Side-chain substitutions in an antibody Fv modelled against a coiled coil protein

The target is a coiled coil domain-containing protein from Desulfofustis glycolicus, possibly a single domain of it: MSMKDAYQQKIEAQLDEWKAEIEKMKARAKDADADGQLEYYKQIDELRMKQEAAREKLSELKRAGEDAWEDLKSGMELAWDSLGDAMKSARSRFK

The starting Fv, numbered sequentially along each chain, is: VH: EVQLVESGGGLVQPGGSLRLSCAASGFTLETFGIHWVRQAPGKGLEWVASIYLFYDITYYADSVKGRFTISADTSKNTAYLQMNSLRAEDTAVYYCARGSVLLPLDYWGQGTLVTVSS VL: DIQMTQSPSSLSASVGDRVTITCRASQSIKNDLAWYQQKPGKAPKLLIYSASTLQSGVPSRFSGSRSGTDFTLTISSLQPEDFATYYCQQSRGLPVTFGQGTKVEIK

A model of the two together, with the target as the first chain:
């Protein structure tokens, strides 16, 4: 297993965990009234858009050869840090 | 590539019905919301209805509530606008567009013309 | 309902001019404001979202700003392809509402 493959598997596993957290946030938002639900859905959509951006970067990295993947790795890590920070912030708002 | 294609417009008498389709490609309807926005000839844009399958919700403008129904078929990746009890003021080009609660309407179809006239 | 009052309703300008279009919201919408460009016979195209964020692929001569409930779209140096109608849109509350549009014409 290459270091590229190990990195990809780690990223995919964490994206799946954050997807599950987002589903929990959606379930909690269902208990809000109509105006509160809309505000929660807007916040969840911020996370979902960052998750899609991270998935796009991962897709680029998967297509890259060994000589190009290190250049793409730094872009993936920027998207990653942004999503991680947003997920941390969101946990406090939804508990 | 993200694309949206509307169909089903045409000429209809007042009180009649039409069903518009919005075929989506390059994304899934479970990921993004679909919105219908209309534009009467020579006029501005008016939001009509939205569906967000991820949240299992729909919203309608007051002017169409009770007469129009937005729906989606995920197996065909297509959204629909069922328009009943049509009135002359419903005459417009109907656009479908992709968006979410936070993101504005980032991709639009070409539009389909609905004319309600005697 | 949140009303969006757009001004001017039309303007004439020359290539190279700086063009400013404004929208006023009837109540606070924070940064939940987008700008669209529409050419005759075409669908609207997203230019700016979140008041000031440029959509991918949109030229940098377009910019957006906010001061309270007043929002501004600026075209720093008008190009031939910029003659169009521009709309603002809020997505803060339901119903979603648009400004009435500003037509930018050749002088």
């Amino acid at each position: 297993m290459s270091m590229k493959d190990a990195y990809q598997q780690k990223i995919e596993a964490q994206l799946d965990e954050w997807k599950a957290e987002i589903e929990k946030m959606k379930a909690r938002a269902k208990d809000a009234d109509a105006d509160g639900q809309l505000e929660y859905y807007k916040q969840i959509d911020e996370l979902r858009m960052k998750q899609e951006a991270a998935r796009e970067k991962l897709s680029e990295l998967k297509r890259a050869g060994e000589d190009a993947w290190e250049d793409l790795k730094s872009g993936m890590e920027l998207a990653w840090d942004s999503l991680g920070d947003a997920m941390k912030s969101a946990r406090s708002r939804f508990k | 590539e993200v694309q949206l294609v509307e169909s089903g417009g045409g000429l209809v008498q007042p009180g009649g019905s039409l069903r518009l389709s919005c075929a989506a490609s390059g994304f899934t309807l479970e990921t993004f919301g679909i919105h219908w926005v209309r534009q009467a000839p020579g006029k501005g844009l008016e939001w009509v209805a939205s569906i967000y399958l991820f949240y299992d919700i729909t919203y309608y403008a007051d002017s169409v509530k009770g007469r129009f129904t937005i729906s989606a078929d995920t197996s065909k990746n297509t959204a629909y606008l069922q328009m009943n009890s049509l009135r002359a003021e419903d005459t417009a080009v109907y656009y479908c567009a992709r968006g979410s609660v936070l993101l504005p309407l980032d991709y639009w179809g070409q539009g389909t013309l609905v004319t309600v006239s005697s | 309902d949140i009303q969006m009052t757009q001004s001017p309703s039309s303007l004439s300008a020359s290539v190279g001019d700086r063009v400013t279009i404004t929208c006023r919201a009837s109540q606070s919408i924070k940064n939940d404001l987008a700008w669209y460009q529409q050419k005759p016979g075409k669908a609207p195209k997203l230019l700016i979202y979140s008041a000031s964020t440029l959509q991918s692929g949109v030229p940098s001569r377009f910019s957006g700003s906010r001061s309270g409930t007043d929002f501004t779209l600026t075209i720093s140096s008008l190009q031939p392809e910029d003659f169009a109608t521009y709309y603002c849109q809020q997505s803060r509350g339901l119903p979603v509402t648009f400004g009435q549009g500003t037509k930018v014409e050749i002088k």

All structures and binding effects here are predictions, obtained by evaluating modelled interfaces rather than by measurement.

Round 1 changes VH Thr31 to Pro and VH Tyr55 to Trp. Thr31, in CDR-H1, hydrogen bonds through its backbone to target Arg48 and rests against Glu52. Tyr55, in CDR-H2, lies against target Lys26, Tyr41, Ile44 and Asp45, hydrogen bonding to Asp45 and the Tyr41 backbone. The variant scores far below the parent sequence, the best design so far. No reliable binding mode emerges. Tryptophan may be too bulky for the site, and proline may distort its loop.

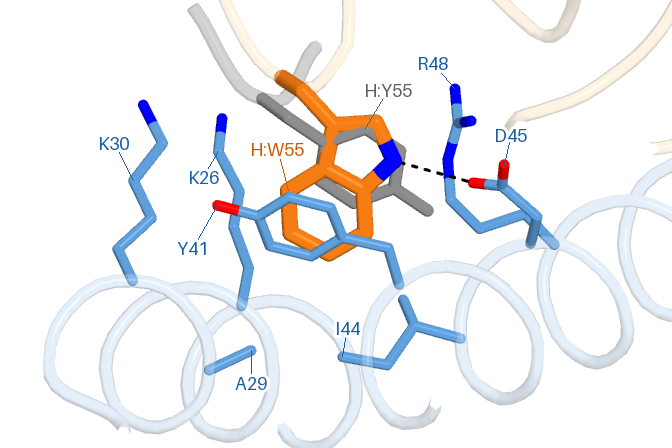
VH Tyr55 to Trp near target Lys26, Tyr41, Ile44 and Asp45, with the old side chain gray, the new one orange and target residues blue. The close-ups each come from a single predicted structure, whose polar contacts are dashed; the text counts only contacts that most of the models share.

Round 2 substitutes VH Leu102 to Tyr and VH Leu103 to Met in CDR-H3. The former grazes target Lys42, and the latter has no lasting contact. The ranking is essentially unchanged, and the parent stays. Tyr102 meets target Lys42, Met103 reaches Met49, and VH Val101 now leans on Asp45, but this added packing brings no evident benefit.

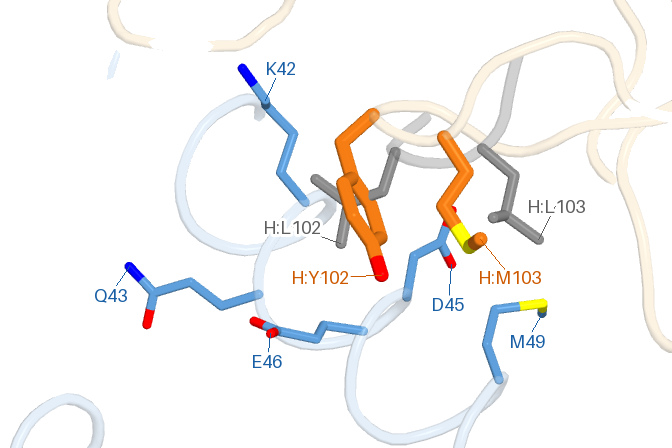
VH Leu102 to Tyr and Leu103 to Met near target Lys42, Asp45 and Met49.

Round 3 pairs VH Thr31 to Ser, beside target Arg48 and Glu52, with VH Tyr55 to Arg, at the site around target Tyr41 and Asp45. This design ranks far worse and cannot be placed with confidence. Since serine is a mild change, suspicion falls on the arginine, which removes a ring and brings positive charge near target Lys26.

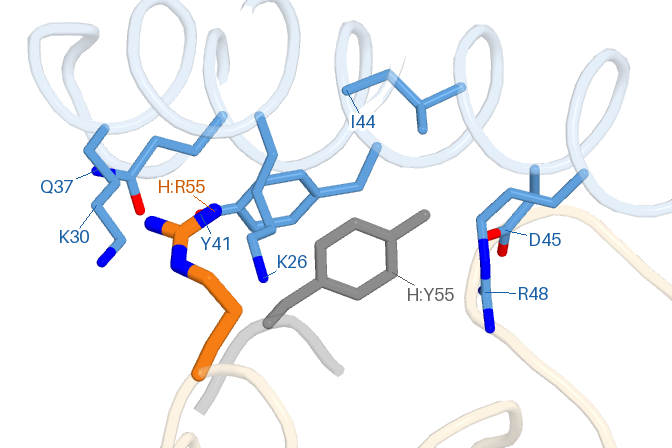
VH Tyr55 to Arg, overlaid on the parent pose, near target Lys26, Tyr41 and Asp45.

In CDR-L3, round 4 makes VL Ser91 to Phe and VL Leu94 to Ile. Ser91 has a backbone hydrogen bond to target Lys42, while Leu94 only brushes Leu38. The variant scores level with the parent and is not adopted. Both contacts persist, probably because neither depends much on the side chain.

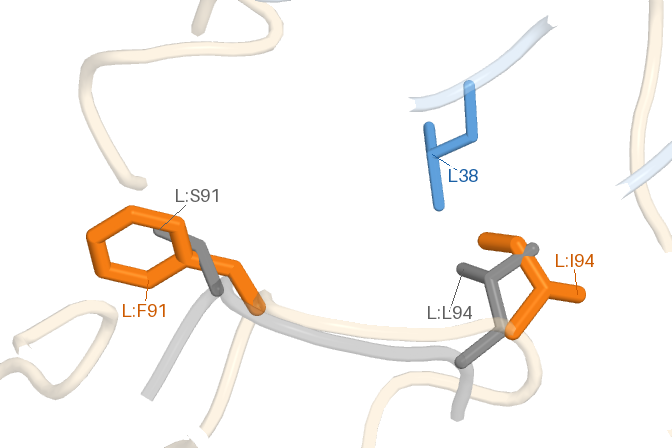
VL Ser91 to Phe and Leu94 to Ile near target Leu38.

Round 5 combines VH Ser100 to Asp, at a CDR-H3 position touching target Asp45, with VH Leu103 to Met, where the leucine makes no stable contact. The result is expected to be a weaker binder. Met103 finds no partner, and Asp100 sits close to target Asp45. Repulsion between the carboxylates is the likely cost, as Met103 was tolerated in round 2.

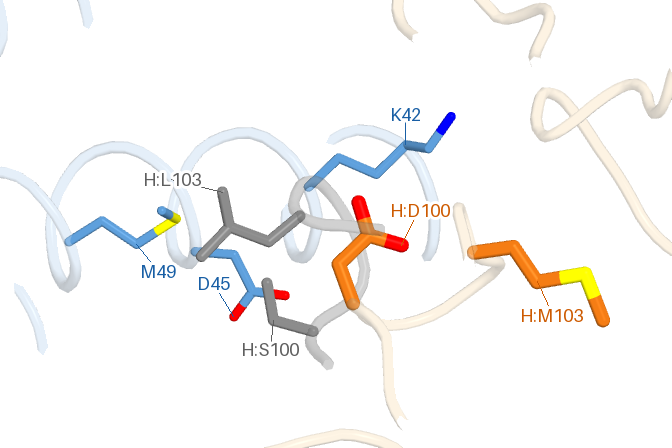
VH Ser100 to Asp and Leu103 to Met near target Asp45 and Met49.

Round 6 introduces VH Glu30 to Lys and VH Tyr55 to Gly. Glu30 skims target Arg48, whereas Tyr55 has its extensive contacts around target Tyr41 and Asp45. The design falls far below the parent in score, and its placement is uncertain. Glycine gives up both ring and hydroxyl, and lysine may be repelled by target Arg48.

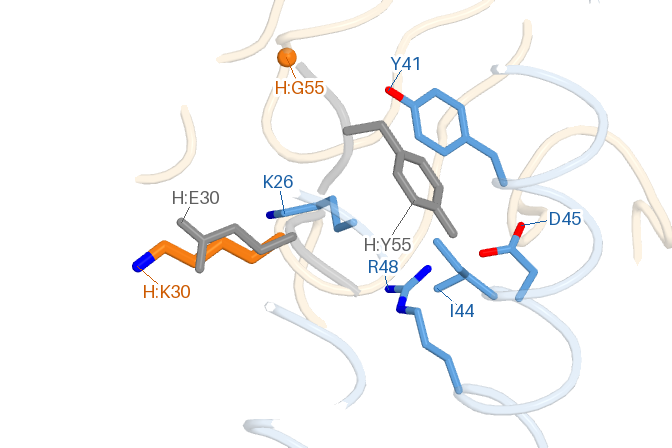
VH Tyr55 to Gly and Glu30 to Lys, overlaid on the parent pose, near target Tyr41, Asp45 and Arg48.

Round 7 brings VH Ser100 to Leu, next to target Asp45, and VL Asp32 to Glu, at a CDR-L1 salt bridge with target Lys42. The pair ranks better and becomes the parent sequence. Leu100 spans target Asp45 and Met49, while Glu32 keeps the salt bridge. Hydrophobic contact with the methionine is a plausible gain, although the longer acid may also contribute.

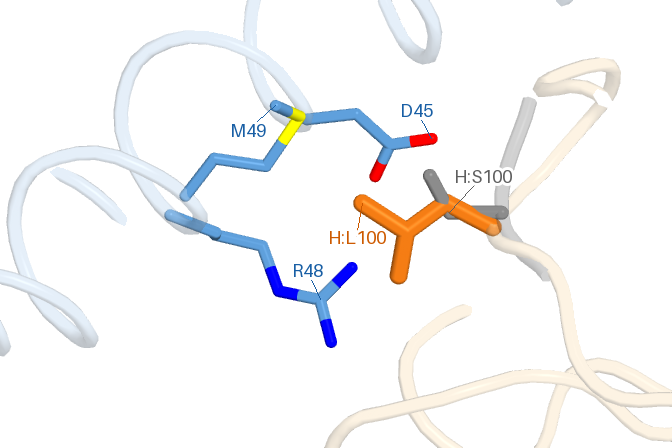
VH Ser100 to Leu near target Asp45, Arg48 and Met49.

Round 8 tests VL Ser91 to Arg and VL Gly93 to Lys, whose original residues make only glancing contact in this parent, with target Lys42 and Leu38 respectively. The score is about the same, so neither is retained. Arg91 hydrogen bonds to target Lys42 through its backbone, and Lys93 has no consistent contact, suggesting that the added charges go largely unused.

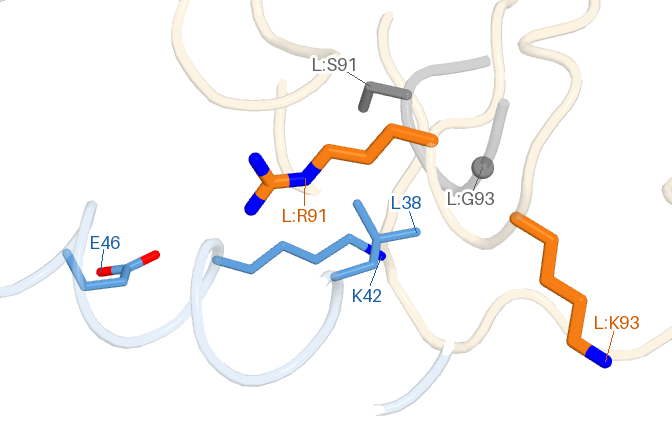
VL Ser91 to Arg and Gly93 to Lys near target Leu38, Lys42 and Glu46.

The substitutions of round 9 are VH Phe32 to Tyr and VH Phe54 to Tyr. Phe32 now lies at the fringe of target Arg48. Phe54, in CDR-H2, contacts target Lys26 and Arg48, with a backbone hydrogen bond to the lysine. The variant scores above the parent, and both changes are carried forward. Tyr54 preserves those contacts and also packs against and hydrogen bonds to target Glu23. Tyr32 settles against target Met49, while VH Leu102 loses contact with Lys42. A hydroxyl reaching the glutamate could explain the gain, but the two tyrosines are not tested separately.

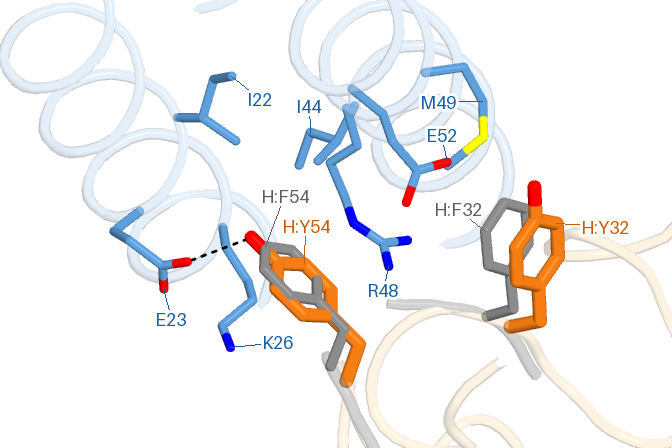
VH Phe54 to Tyr and Phe32 to Tyr near target Glu23, Lys26, Arg48 and Met49.

Round 10 takes VH Thr31 to Asn, where the backbone bonds to target Arg48, and VH Tyr55 to Val, where the side chain bonds to target Asp45. A far weaker binder is expected, and the model finds no convincing pose. Valine is hydrophobic, but presumably too short to replace the ring, and its side chain cannot hydrogen bond.

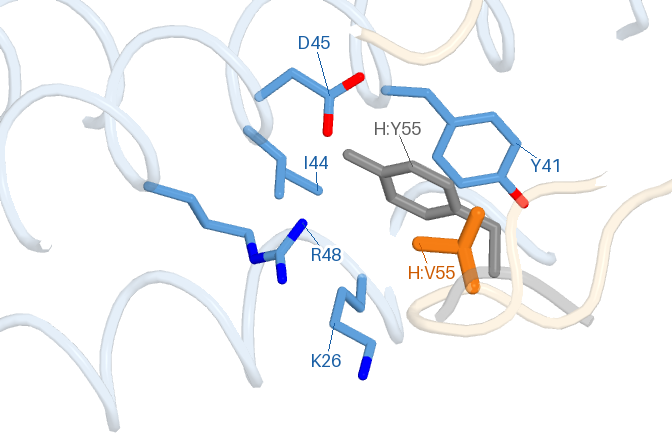
VH Tyr55 to Val near target Lys26, Tyr41, Ile44 and Asp45.

Round 11 makes VH Val101 to His and VH Leu102 to Ser. Val101 rests on target Tyr41 and Lys42 with a backbone hydrogen bond to Asp45, and Leu102 now touches target Leu38. This design is expected to be a stronger binder and takes over as parent. His101 keeps the valine's contacts, extends to target Leu38 and adds a side-chain hydrogen bond to Asp45. Ser102 meets target Lys42, VH Leu103 gains Met49, and VH Ile57 loses its contact with target Tyr41. The imidazole seems suited to a site that is partly hydrophobic and partly acidic, though the smaller serine may help the loop settle.

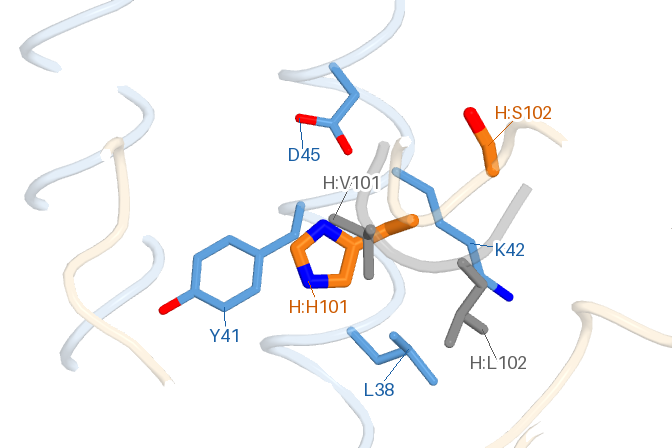
VH Val101 to His and Leu102 to Ser near target Leu38, Tyr41, Lys42 and Asp45.

Round 12 joins VH Tyr55 to His with VL Ser91 to Asn. The tyrosine retains its contacts and now also bonds to the target Asp45 backbone, while the serine hardly reaches target Lys42. The variant ranks worse. Asn91 forms a backbone hydrogen bond to target Lys42. His55 still contacts target Tyr41 and Ile44 and bonds to Asp45, but loses Lys26 and the bonds to the target backbone. Given the earlier tolerance at VL 91, the shorter ring is the likelier cause.

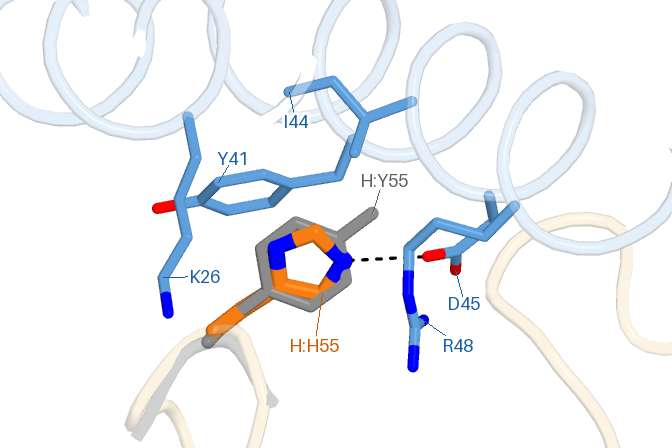
VH Tyr55 to His near target Lys26, Tyr41, Ile44 and Asp45.

Round 13 changes VH Thr31 to Ile, beside target Arg48 and Glu52, and VH Tyr54 to Arg, among target Glu23, Lys26 and Arg48. It scores far below the parent, with no dependable complex. Arginine could in principle pair with target Glu23, but it removes the ring and places positive charge between basic neighbours.

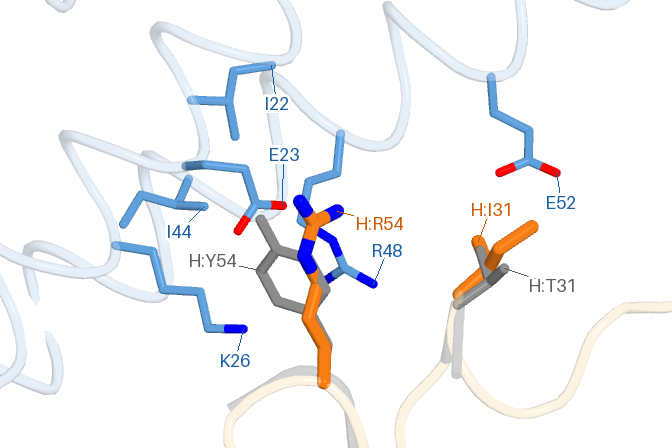
VH Tyr54 to Arg and Thr31 to Ile, overlaid on the parent pose, near target Glu23, Lys26, Arg48 and Glu52.

In round 14, VH Tyr54 to Gln alters the same site, and VH Leu100 to Ile alters the contact with target Asp45 and Met49. The ranking is far worse, and the binding mode is unresolved. Glutamine is neutral, so loss of the aromatic surface may matter regardless of charge, although the branching of isoleucine could also interfere.

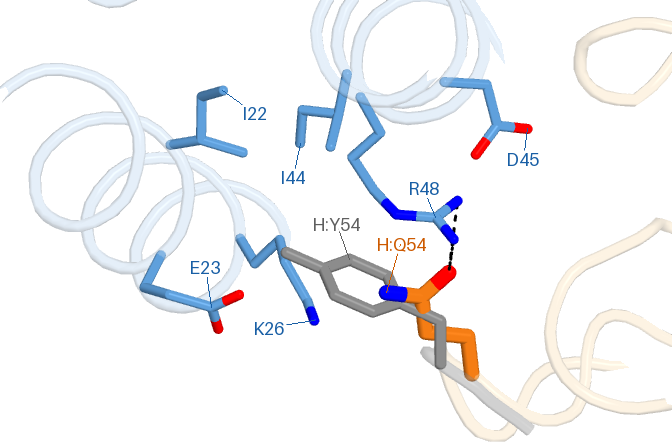
VH Tyr54 to Gln near target Glu23, Lys26 and Arg48.

Round 15 combines VH Glu30 to Lys, whose backbone now bonds to target Arg48, with VH Tyr54 to Arg, at the ring lying against that residue and Lys26. The prediction is a far weaker binder without a well-defined pose. Both substitutions add positive charge near target Arg48, which probably compounds the loss of the ring.

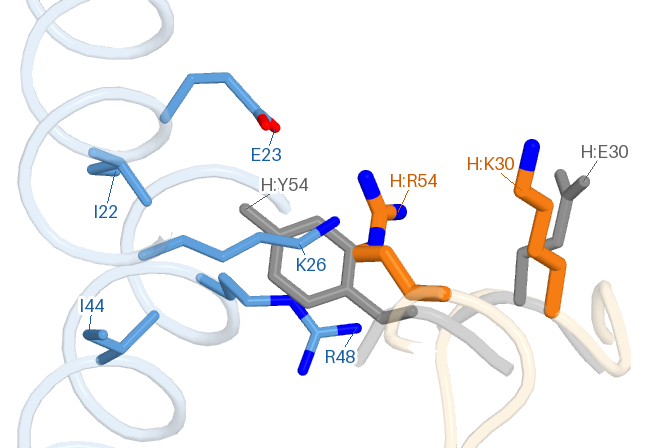
VH Tyr54 to Arg and Glu30 to Lys, overlaid on the parent pose, near target Glu23, Lys26 and Arg48.

Round 16 substitutes VH Leu100 to Glu and VL Arg92 to Trp. Leu100 covers target Asp45 and Met49. Arg92 forms a salt bridge with target Glu39 and a backbone hydrogen bond to Lys42, whose like charge is close by. The variant scores below the parent. Glu100 loses target Met49 and brings an acid against Asp45, echoing round 5, while Trp92 keeps the backbone bond but forfeits the salt bridge. Either change could be responsible.

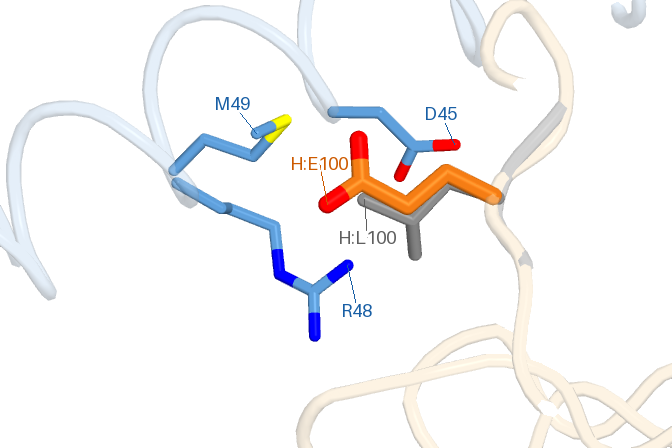
VH Leu100 to Glu near target Asp45, Arg48 and Met49.

The best design is that of round 11, which ranks far better than the start and has a confidently predicted interface. It carries VH Tyr32, Tyr54, Leu100, His101 and Ser102, with VL Glu32: VH: EVQLVESGGGLVQPGGSLRLSCAASGFTLETYGIHWVRQAPGKGLEWVASIYLYYDITYYADSVKGRFTISADTSKNTAYLQMNSLRAEDTAVYYCARGLHSLPLDYWGQGTLVTVSS VL: DIQMTQSPSSLSASVGDRVTITCRASQSIKNELAWYQQKPGKAPKLLIYSASTLQSGVPSRFSGSRSGTDFTLTISSLQPEDFATYYCQQSRGLPVTFGQGTKVEIK

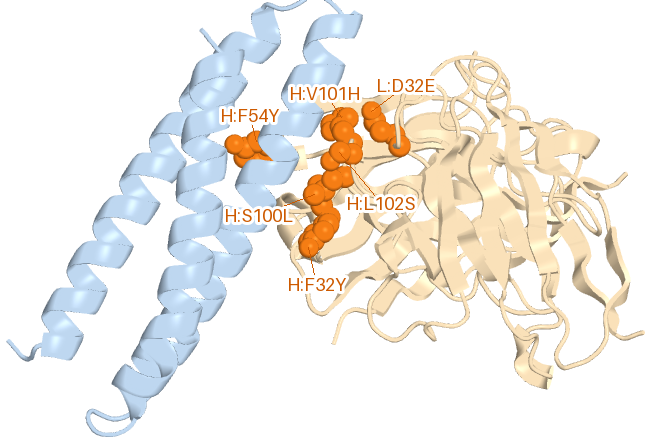
The final complex, with the target pale blue, the binder pale orange and side chains that differ from the start as orange spheres.

On this helical surface, the predictions favor tyrosines at VH 54 and 55, the first reaching target Glu23, Lys26 and Arg48 and the second bonding to target Tyr41 and Asp45. Every variant replacing either tyrosine ranks worse, most by a wide margin, though always with a second substitution. VH Glu30 and Thr31 make backbone bonds to target Arg48, but their side-chain preferences remain unknown because they change only alongside those tyrosines.

In CDR-H3, the favored arrangement has leucine at VH 100 against target Met49, histidine at VH 101 bonding to target Asp45, and serine at VH 102. An acid at VL 32 and arginine at VL 92 complement target Lys42 and Glu39, while VL 91, 93 and 94 appear permissive. The predictions argue against an acid at VH 100, against added positive charge near target Lys26 and Arg48, and above all against giving up either CDR-H2 tyrosine.